Side-chain replacements in an antibody Fv against a DUF357 domain-containing protein

The binder covered a largely helical surface of its target, a DUF357 domain-containing protein. This surface combined a hydrophobic patch with a stretch rich in glutamates and lysines.

Target sequence: MNQRERIEKDLTMFEERLEKIDLSRASKIVFIAVAMAKQYHSDAKYYLEKKDYFTAFGCINYAHGLLDAHLKIKNKKEKKKKG

Starting Fv: VH: EVQLVQSGAEVKKPGASVKVSCKASGYVFLVFDIYWVRQAPGQGLEWIGEIFPLLGNTNFNEKFKSRATLTVDTSTSTAYLELSSLRSEDTAVYYCARSGSKWYWGQGTLVTVSS VL: DIQMTQSPSSLSASVGDRVTITCKASQNVYSSLAWFQQKPGKAPKGLIYSASKLYSGVPSRFSGSGSGTDFTLTISSLQPEDFATYYCQQSLSRPPTFGQGTKVEIK

Co-folded model of the target and the binder:
């Protein structure tokens, strides 16, 4: 998979993840992080359009990272409640 | 699931304004843009603009920028399009849609502008 | 703005036919392309997103292919309920833009 194909896949995956993410009872900080992630996703599209694949890849990875951080915190709290 | 339910049809005279509502359910309203699109009779689809509910920021098609206002009420998960200085050419079905890779459309609101 | 051009503007086909509709973007939209179906008096309905992925509940006779500037919607075996106008739409660049539509009529 080349850089361009990987960026395209990550762009689609981000939107699919956002569709499925559980933000019920999420804090204001989590909503701000999601807004930042959406901005980086938009930036990745912009740099992809400009054929700046290095910057586009950086942007979309950071967008995914912001979602990953929220999911890791939520998963830890859910395991504690079950334990 | 994702549902967007719009206000009913409107009949307006030239020079008036119209305000169309779009009530969203089945998803987290704050984090998805709401797009507004219209379709004149027998014509294609034309993007009017967008609003991001969490921050309230908007982007518009230049054609509509001077006459269109987009707002949200986050307490009721409702988006609004207001279009002023109406002309007969504004006769169209107006749609709201939730953005993303997948678009989910409201049922449409017919606005008829006639003398 | 990215211009989206569909071909053909209209077509007539029989039940069971394979129908192909093409969409050309004026510049590279990568895989940021969707297909919508619209029946008279109804809102558009999503069929395909990200060039080739089906929306939930869309029959498998619908498929999308292509990337970059040239895209295709295929209906493998046309059914009576597929009478509609079909639109392609790019979402890479703001504003999102639509093709002019392809009207599919069943003989």
């Amino acid at each position: 998979m080349n850089q361009r194909e990987r960026i395209e896949k990550d762009l689609t995956m981000f939107e699919e993840r956002l569709e499925k993410i559980d933000l019920s009872r999420a804090s204001k900080i989590v909503f701000i992080a999601v807004a930042m992630a959406k901005q980086y996703h938009s930036d990745a599209k912009y740099y992809l359009e400009k054929k700046d694949y290095f910057t586009a890849f950086g942007c979309i990875n950071y967008a995914h990272g912001l979602l990953d951080a929220h999911l890791k915190i939520k998963n830890k709290k859910e395991k504690k409640k079950k334990g | 699931e994702v549902q967007l339910v719009q206000s009913g049809a409107e009949v307006k005279k030239p020079g008036a304004s119209v305000k169309v509502s779009c009530k969203a359910s089945g998803y987290v309203f704050l984090v998805f843009d709401i797009y507004w699109v219209r379709q004149a009779p027998g014509q294609g689809l034309e993007w009017i603009g967008e609003i991001f509910p969490l921050l309230g920021n908007t982007n518009f098609n230049e054609k509509f920028k001077s006459r269109a206002t987009l707002t949200v009420d986050t307490s009721t998960s409702t988006a609004y399009l207001e279009l002023s200085s109406l002309r007969s050419e504004d006769t169209a079905v107006y749609y709201c849609a939730r953005s993303g890779s997948k678009w989910y459309w409201g049922q449409g609101t017919l606005v008829t502008v006639s003398s | 703005d990215i211009q989206m051009t569909q071909s053909p503007s209209s077509l007539s086909a029989s039940v069971g036919d394979r129908v192909t509709i093409t969409c050309k973007a004026s510049q590279n939209v990568y895989s940021s392309l969707a297909w919508f179906q619209q029946k008279p008096g109804k809102a558009p309905k999503g069929l395909i997103y990200s060039a080739s992925k089906l929306y939930s509940g869309v029959p498998s006779r619908f498929s999308g292919s292509g990337s970059g500037t040239d895209f295709t919607l295929t209906i493998s075996s046309l059914q009576p309920e597929d009478f509609a106008t079909y639109y392609c739409q790019q979402s890479l660049s703001r504003p999102p833009t639509f093709g002019q539509g392809t009207k599919v009529e069943i003989k």

All structures and binding effects described here were computed, and none was tested by experiment. Numbering runs sequentially along each chain rather than by an antibody scheme. Binder residues are marked VH or VL, and unmarked residues belong to the target. Each candidate was compared with the template, the best design so far, initially the starting Fv.

1. The first candidate combined S to A at VH position 101 with L to S at VL position 92. The serine had rested against E15, and the leucine against K45 and E49. There was reason to expect much weaker binding. The alanine kept its contact, but the new serine made no steady one, and VL Y30 lost L48. Removing the leucine may have loosened this region, although its effect was not isolated.

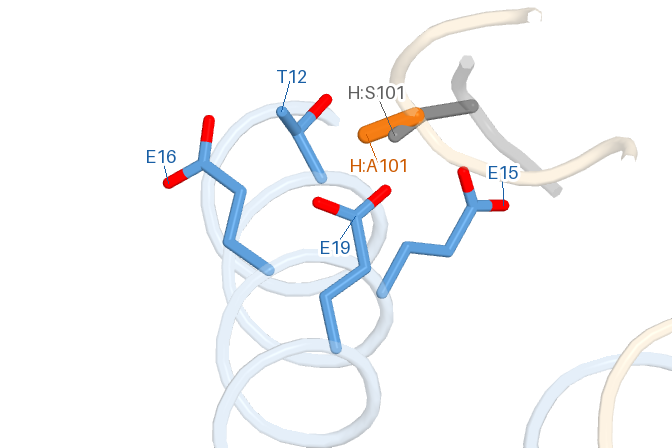
VH S101A near target T12, E15, E16 and E19, with the old side chain gray, the new one orange and target residues blue. Only one of the repeated predictions is pictured each time, with dashes for its possible hydrogen bonds; the text goes by what most predictions agree on, which may be fewer bonds.

2. G to R at VH position 100 accompanied L to Q at VL position 92. The glycine had only grazed E15, while the leucine lay against K45 and E49. The pair made for a far worse predicted binder. No reliable pose emerged, so neither replacement could be singled out.

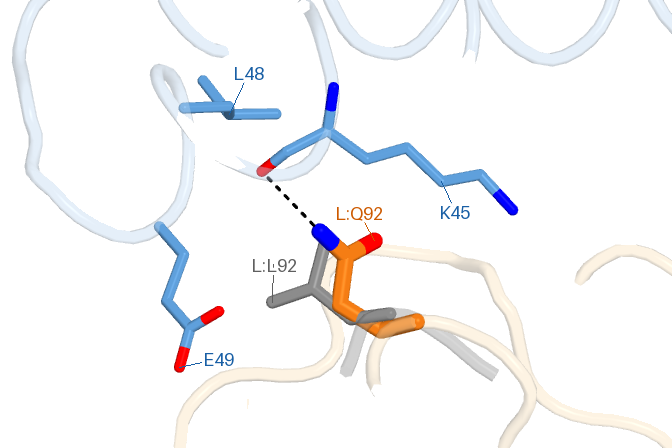
VL L92Q beside target K45, L48 and E49.

3. Two neighbors in CDR-H3 changed, G to F at VH position 100 and S to R at VH position 101. The glycine had brushed E15, and the serine had packed against it. This form was predicted to grip the target far less tightly. Its placement was uncertain; two bulky side chains may have crowded a loop lying close to the target helix.

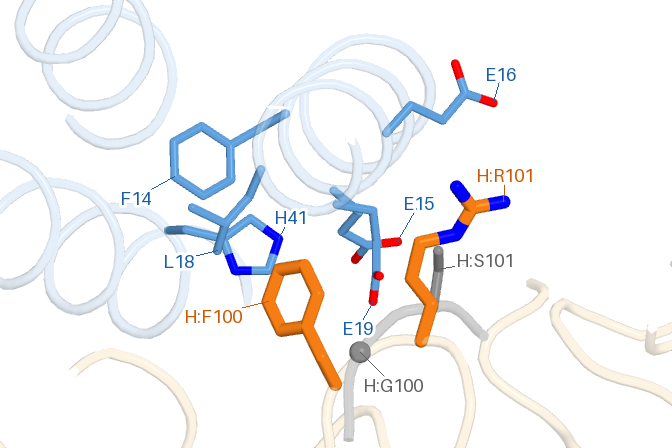
VH G100F and S101R near target E15, E16, L18 and E19.

4. S to R at VH position 101 was paired with S to N at VL position 93. The serines had contacted E15 and, marginally, E49, respectively. Much weaker binding was expected, and again no dependable pose was found. Arginine might seem suited to the nearby glutamates, but its recurrence suggested a shortage of room at VH position 101.

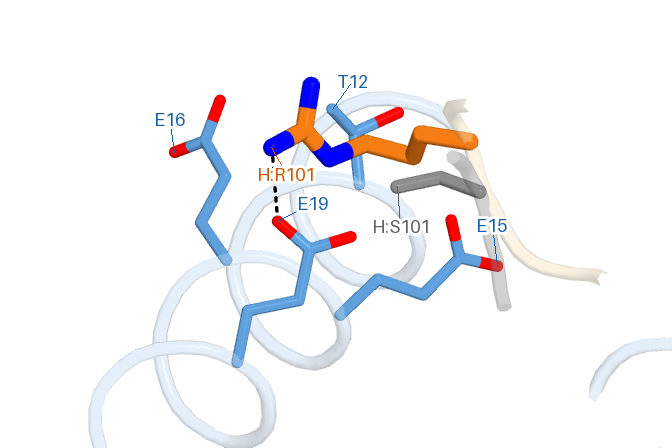
VH S101R near target T12, E15, E16 and E19.

5. This candidate carried F to R at VH position 32 and F to E at VH position 52. The first ring had packed against L18 and E19, the second against A35 and K38. The result was a far worse binder in the prediction. The arginine formed salt bridges with E15 and E19, and the glutamate with K38, but VL hydrogen bonds to E8 and E49 disappeared. Exposed charge pairs, which compete with water, probably could not make up for the aromatic packing.

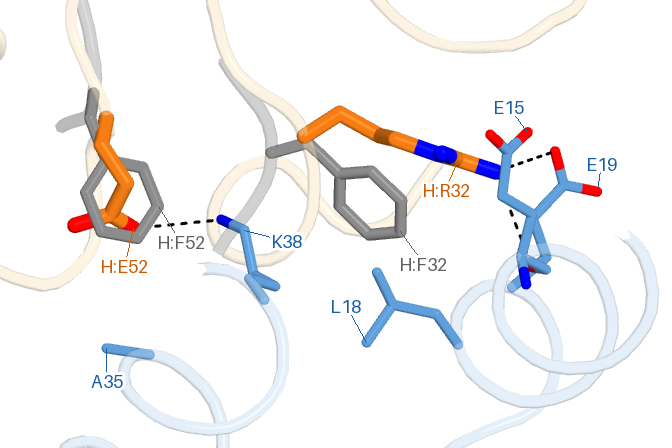
VH F32R and F52E with target E15, L18, E19, A35 and K38.

6. The sole replacement was F to Y at VH position 32, whose ring had lain against L18 and E19. The tyrosine form was predicted to hold the target far less tightly, and it had no trustworthy pose. Only a hydroxyl had been added, suggesting that the site beside L18 lacked room or a suitable partner for it.

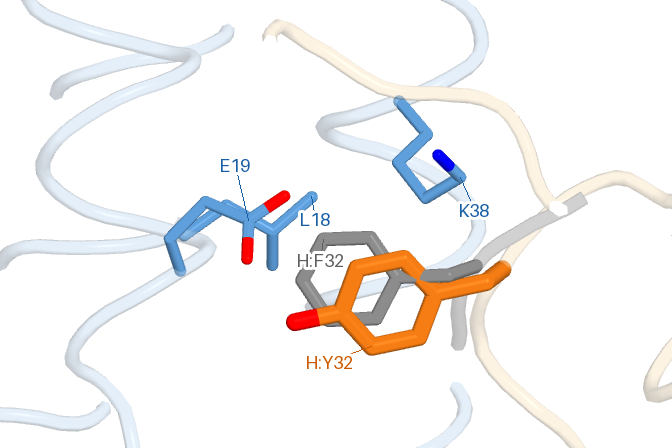
VH F32Y near target L18, E19 and K38.

7. S to A at VH position 101 was combined with K to R at VL position 53. The serine had touched E15, while the lysine had packed on T12 and formed a salt bridge with E16. There was reason to expect stronger binding, and both replacements entered the template. The contacts were essentially unchanged and did not explain the gain. Alanine's presence here did suggest that the VL leucine replacement had been the costly one in candidate 1.

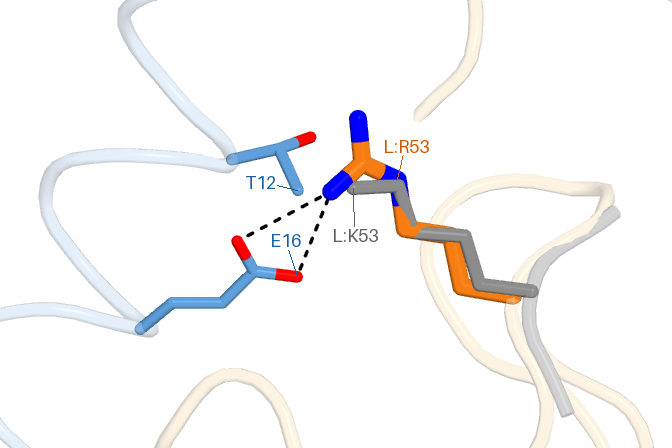
VL K53R beside target T12 and E16.

8. The next replacement was S to Q at VL position 32, where serine had scarcely reached K45. Against the target, this made for a better predicted binder, which became the template. The glutamine hydrogen-bonded to K45, and the VL S31 backbone gained a bond to E8. The longer side chain probably spanned a gap that serine could not.

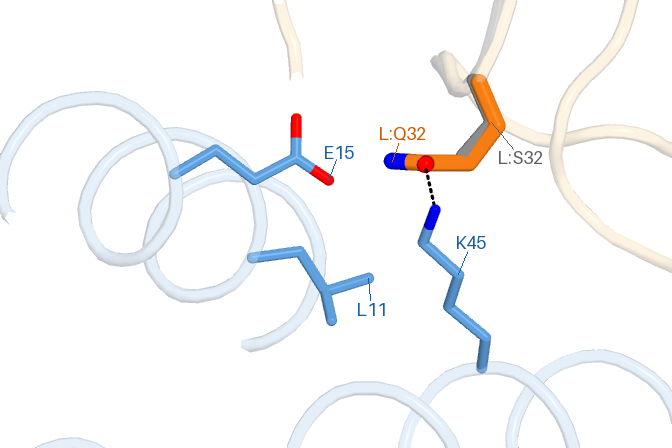
VL S32Q near target L11, E15 and K45.

9. V to S at VH position 31 accompanied A to N at VH position 101. The valine had packed against F31 and V34; the alanine had touched E15 and bonded to it through the backbone. A looser grip was predicted. The serine offered only a backbone bond to K38, and although the asparagine reached T12, VL Q32 lost its bond to K45. Reduced packing and a shifted interface may both have contributed.

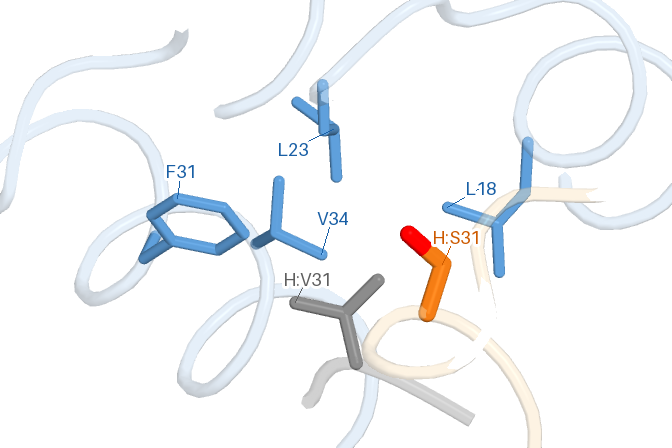
VH V31S near target L18, L23, F31 and V34.

10. Two leucines were replaced, L to S at VH position 54 and L to I at VL position 92. They had packed against F31 and against K45 and E49, respectively. Binding was expected to weaken. The serine hardly reached F31, the isoleucine retained only K45, and VL Y30 lost Y53. A shorter side chain at one site and earlier branching at the other probably covered the target less well.

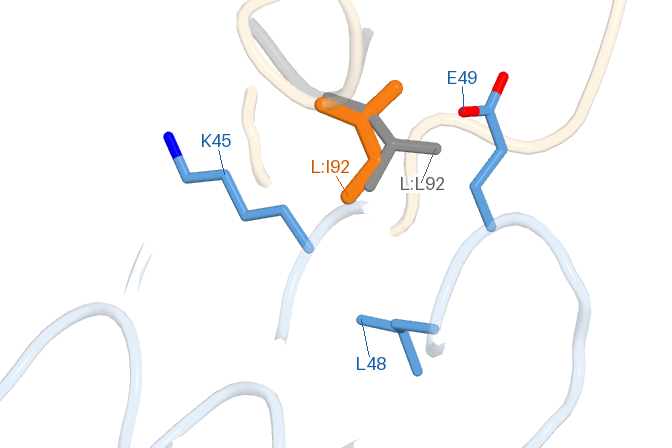
VL L92I beside target K45, L48 and E49.

11. Y to K at VL position 30 replaced a residue that had packed against R4, E8, L48 and Y53 and hydrogen-bonded to Y53 and the L48 backbone. The model indicated a far worse binder, with no convincing pose. A flexible lysine presumably could not reproduce the ring's broad contact, even with E8 nearby.

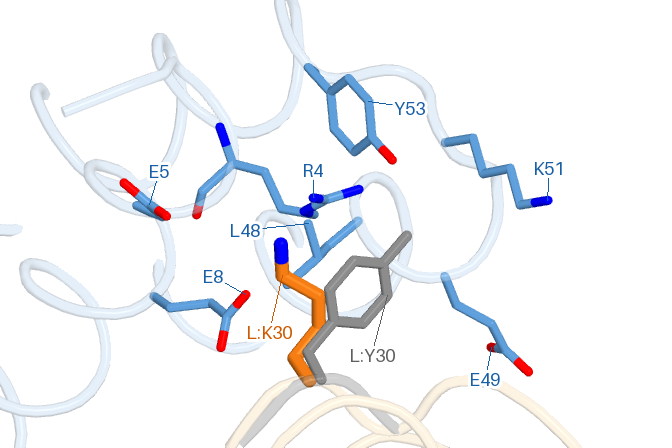
VL Y30K laid onto the template's pose, near target R4, E8, L48 and Y53.

12. Q to E at VL position 32 put a charge on the side chain that had hydrogen-bonded to K45. This form was predicted to grip about as tightly, and the template was kept. The hydrogen bond became a salt bridge, while VL S31 lost its backbone bond to E8. Reaching K45 appeared to matter more than charge.

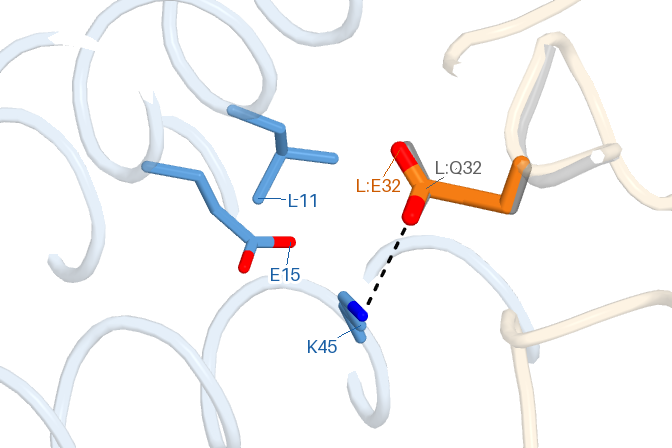
VL Q32E near target L11, E15 and K45.

13. V to Q at VH position 31 was paired with S to T at VL position 31. The valine had packed against F31 and V34, and the serine had hydrogen-bonded to E8. Stronger binding was expected, and both replacements were carried forward. The glutamine bonded to the backbones of L18 and I21 and packed on L23, whereas the threonine barely met E8 and VH F52 lost its contacts. Satisfying backbone groups that neither valine nor serine had engaged was a plausible, though unisolated, source of the gain.

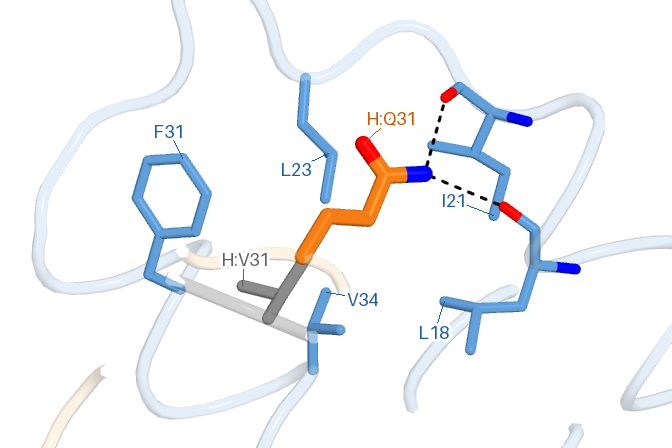
VH V31Q near target L18, I21, L23, F31 and V34.

14. F to Y at VH position 32 accompanied Q to Y at VL position 32. The phenylalanine had contacted L18 and E19, and the glutamine K45. Together they made for a far worse predicted binder. The VL tyrosine packed on L11, E15 and K45, but the VH tyrosine lost L18, and CDR-H3 lost backbone bonds to E19. Given candidate 6, the VH replacement was the likelier cause.

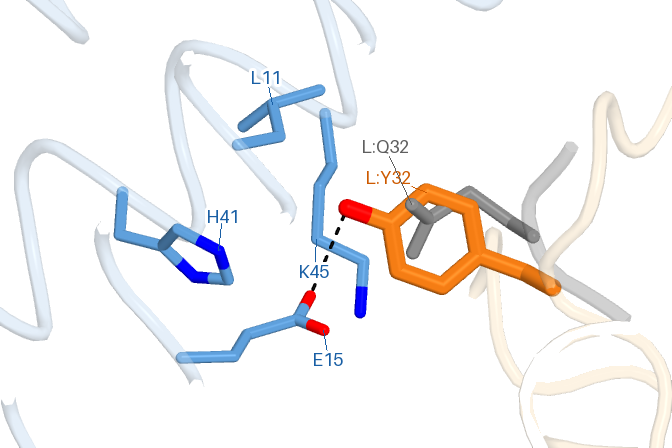
VL Q32Y near target L11, E15, H41 and K45.

15. L to E at VL position 92 altered the side chain resting on K45 and E49. The glutamate form was predicted to bind far less tightly and could not be placed reliably. Loss of nonpolar packing, perhaps with repulsion from E49, probably outweighed any attraction to K45.

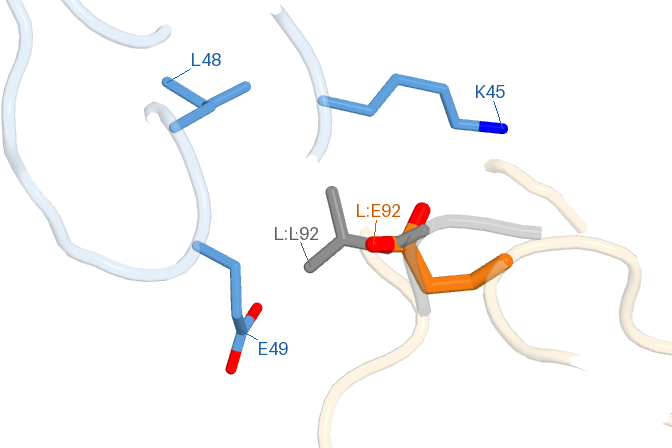
VL L92E beside target K45, L48 and E49.

16. V to T at VH position 28 was combined with Q to L at VL position 32. The valine had packed against L23, S24 and F31, and the glutamine had bonded to K45. There was reason to expect neither stronger nor weaker binding, so the template stood. The threonine kept the packing and added a bond to the S24 backbone; the leucine lay against L11 and K45. Packing may have substituted for the glutamine's hydrogen bond.

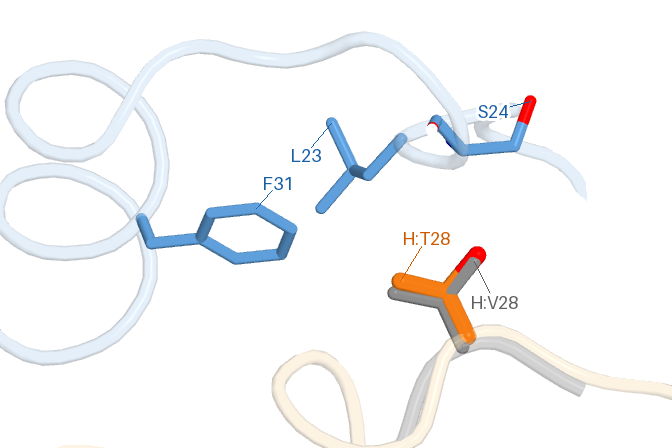
VH V28T beside target L23, S24 and F31.

17. L to Y at VL position 92 enlarged the residue lying on K45 and E49. Against the target, it made for a far worse predicted binder. The tyrosine packed on K45 and bonded to its backbone but lost E49, while VL Y30 lost Y53. As with the other replacements here, leucine's particular shape seemed hard to match.

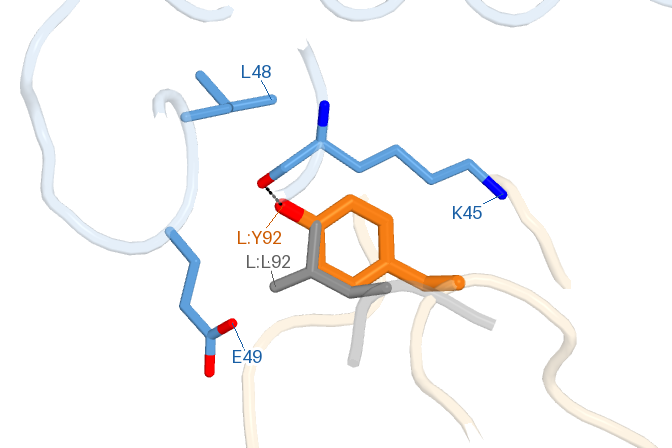
VL L92Y beside target K45, L48 and E49.

18. F to Y at VH position 32 was paired with S to P at VL position 93. The phenylalanine had packed against L18 and E19, and the serine had hydrogen-bonded to E49. A far looser grip was predicted. The tyrosine again lost L18, and the proline touched E49 without bonding to it. The tyrosine's recurring effect left proline's share unknown.

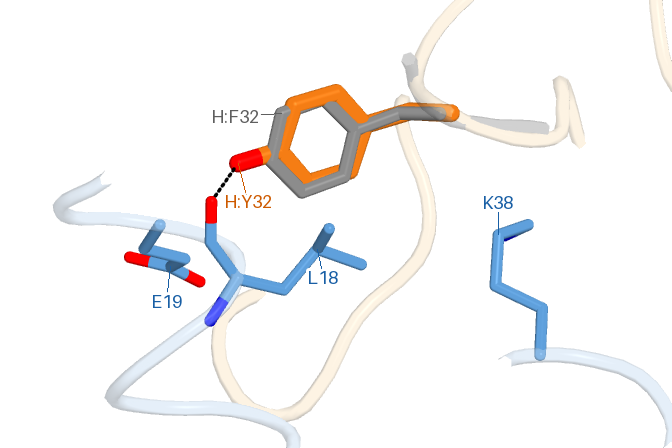
VH F32Y near target L18, E19 and K38.

Candidate 13 was the best design overall and was predicted to bind far better than the starting Fv, with a confidently modeled interface. It carried VH V31Q and S101A together with VL S31T, S32Q and K53R.

Final Fv: VH: EVQLVQSGAEVKKPGASVKVSCKASGYVFLQFDIYWVRQAPGQGLEWIGEIFPLLGNTNFNEKFKSRATLTVDTSTSTAYLELSSLRSEDTAVYYCARSGAKWYWGQGTLVTVSS VL: DIQMTQSPSSLSASVGDRVTITCKASQNVYTQLAWFQQKPGKAPKGLIYSASRLYSGVPSRFSGSGSGTDFTLTISSLQPEDFATYYCQQSLSRPPTFGQGTKVEIK

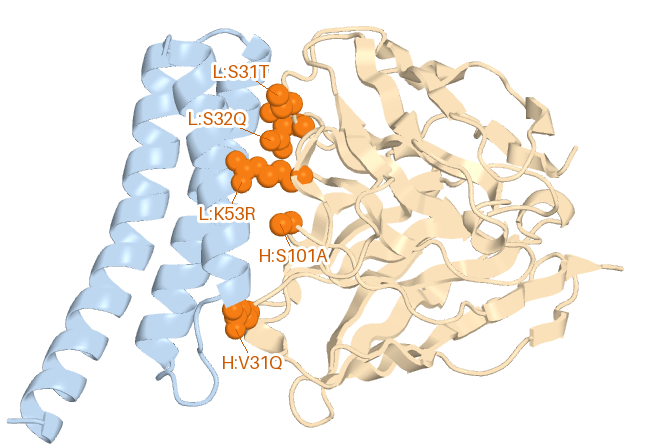
The final complex, with the target pale blue, the binder pale orange and side chains that differ from the start shown as orange spheres.

The predictions favored three hydrophobic or aromatic anchors: phenylalanine at VH position 32 against L18 and E19, tyrosine at VL position 30 against R4, E8, L48 and Y53, and leucine at VL position 92 against K45 and E49. Around them, the best design covered F31 with VH V28, L30 and L54, kept VH position 101 small beside E15, and paired VH R98 with E19 and VL R53 with E16. Glutamine suited VH position 31, where it reached the target backbone, and VL position 32, where it reached K45, although glutamate and possibly leucine served equally at the latter. The predictions disfavored bulky residues at VH positions 100 and 101, a hydroxyl on the VH F32 ring, and trading any anchor for a charge, however complementary the neighboring target residues appeared.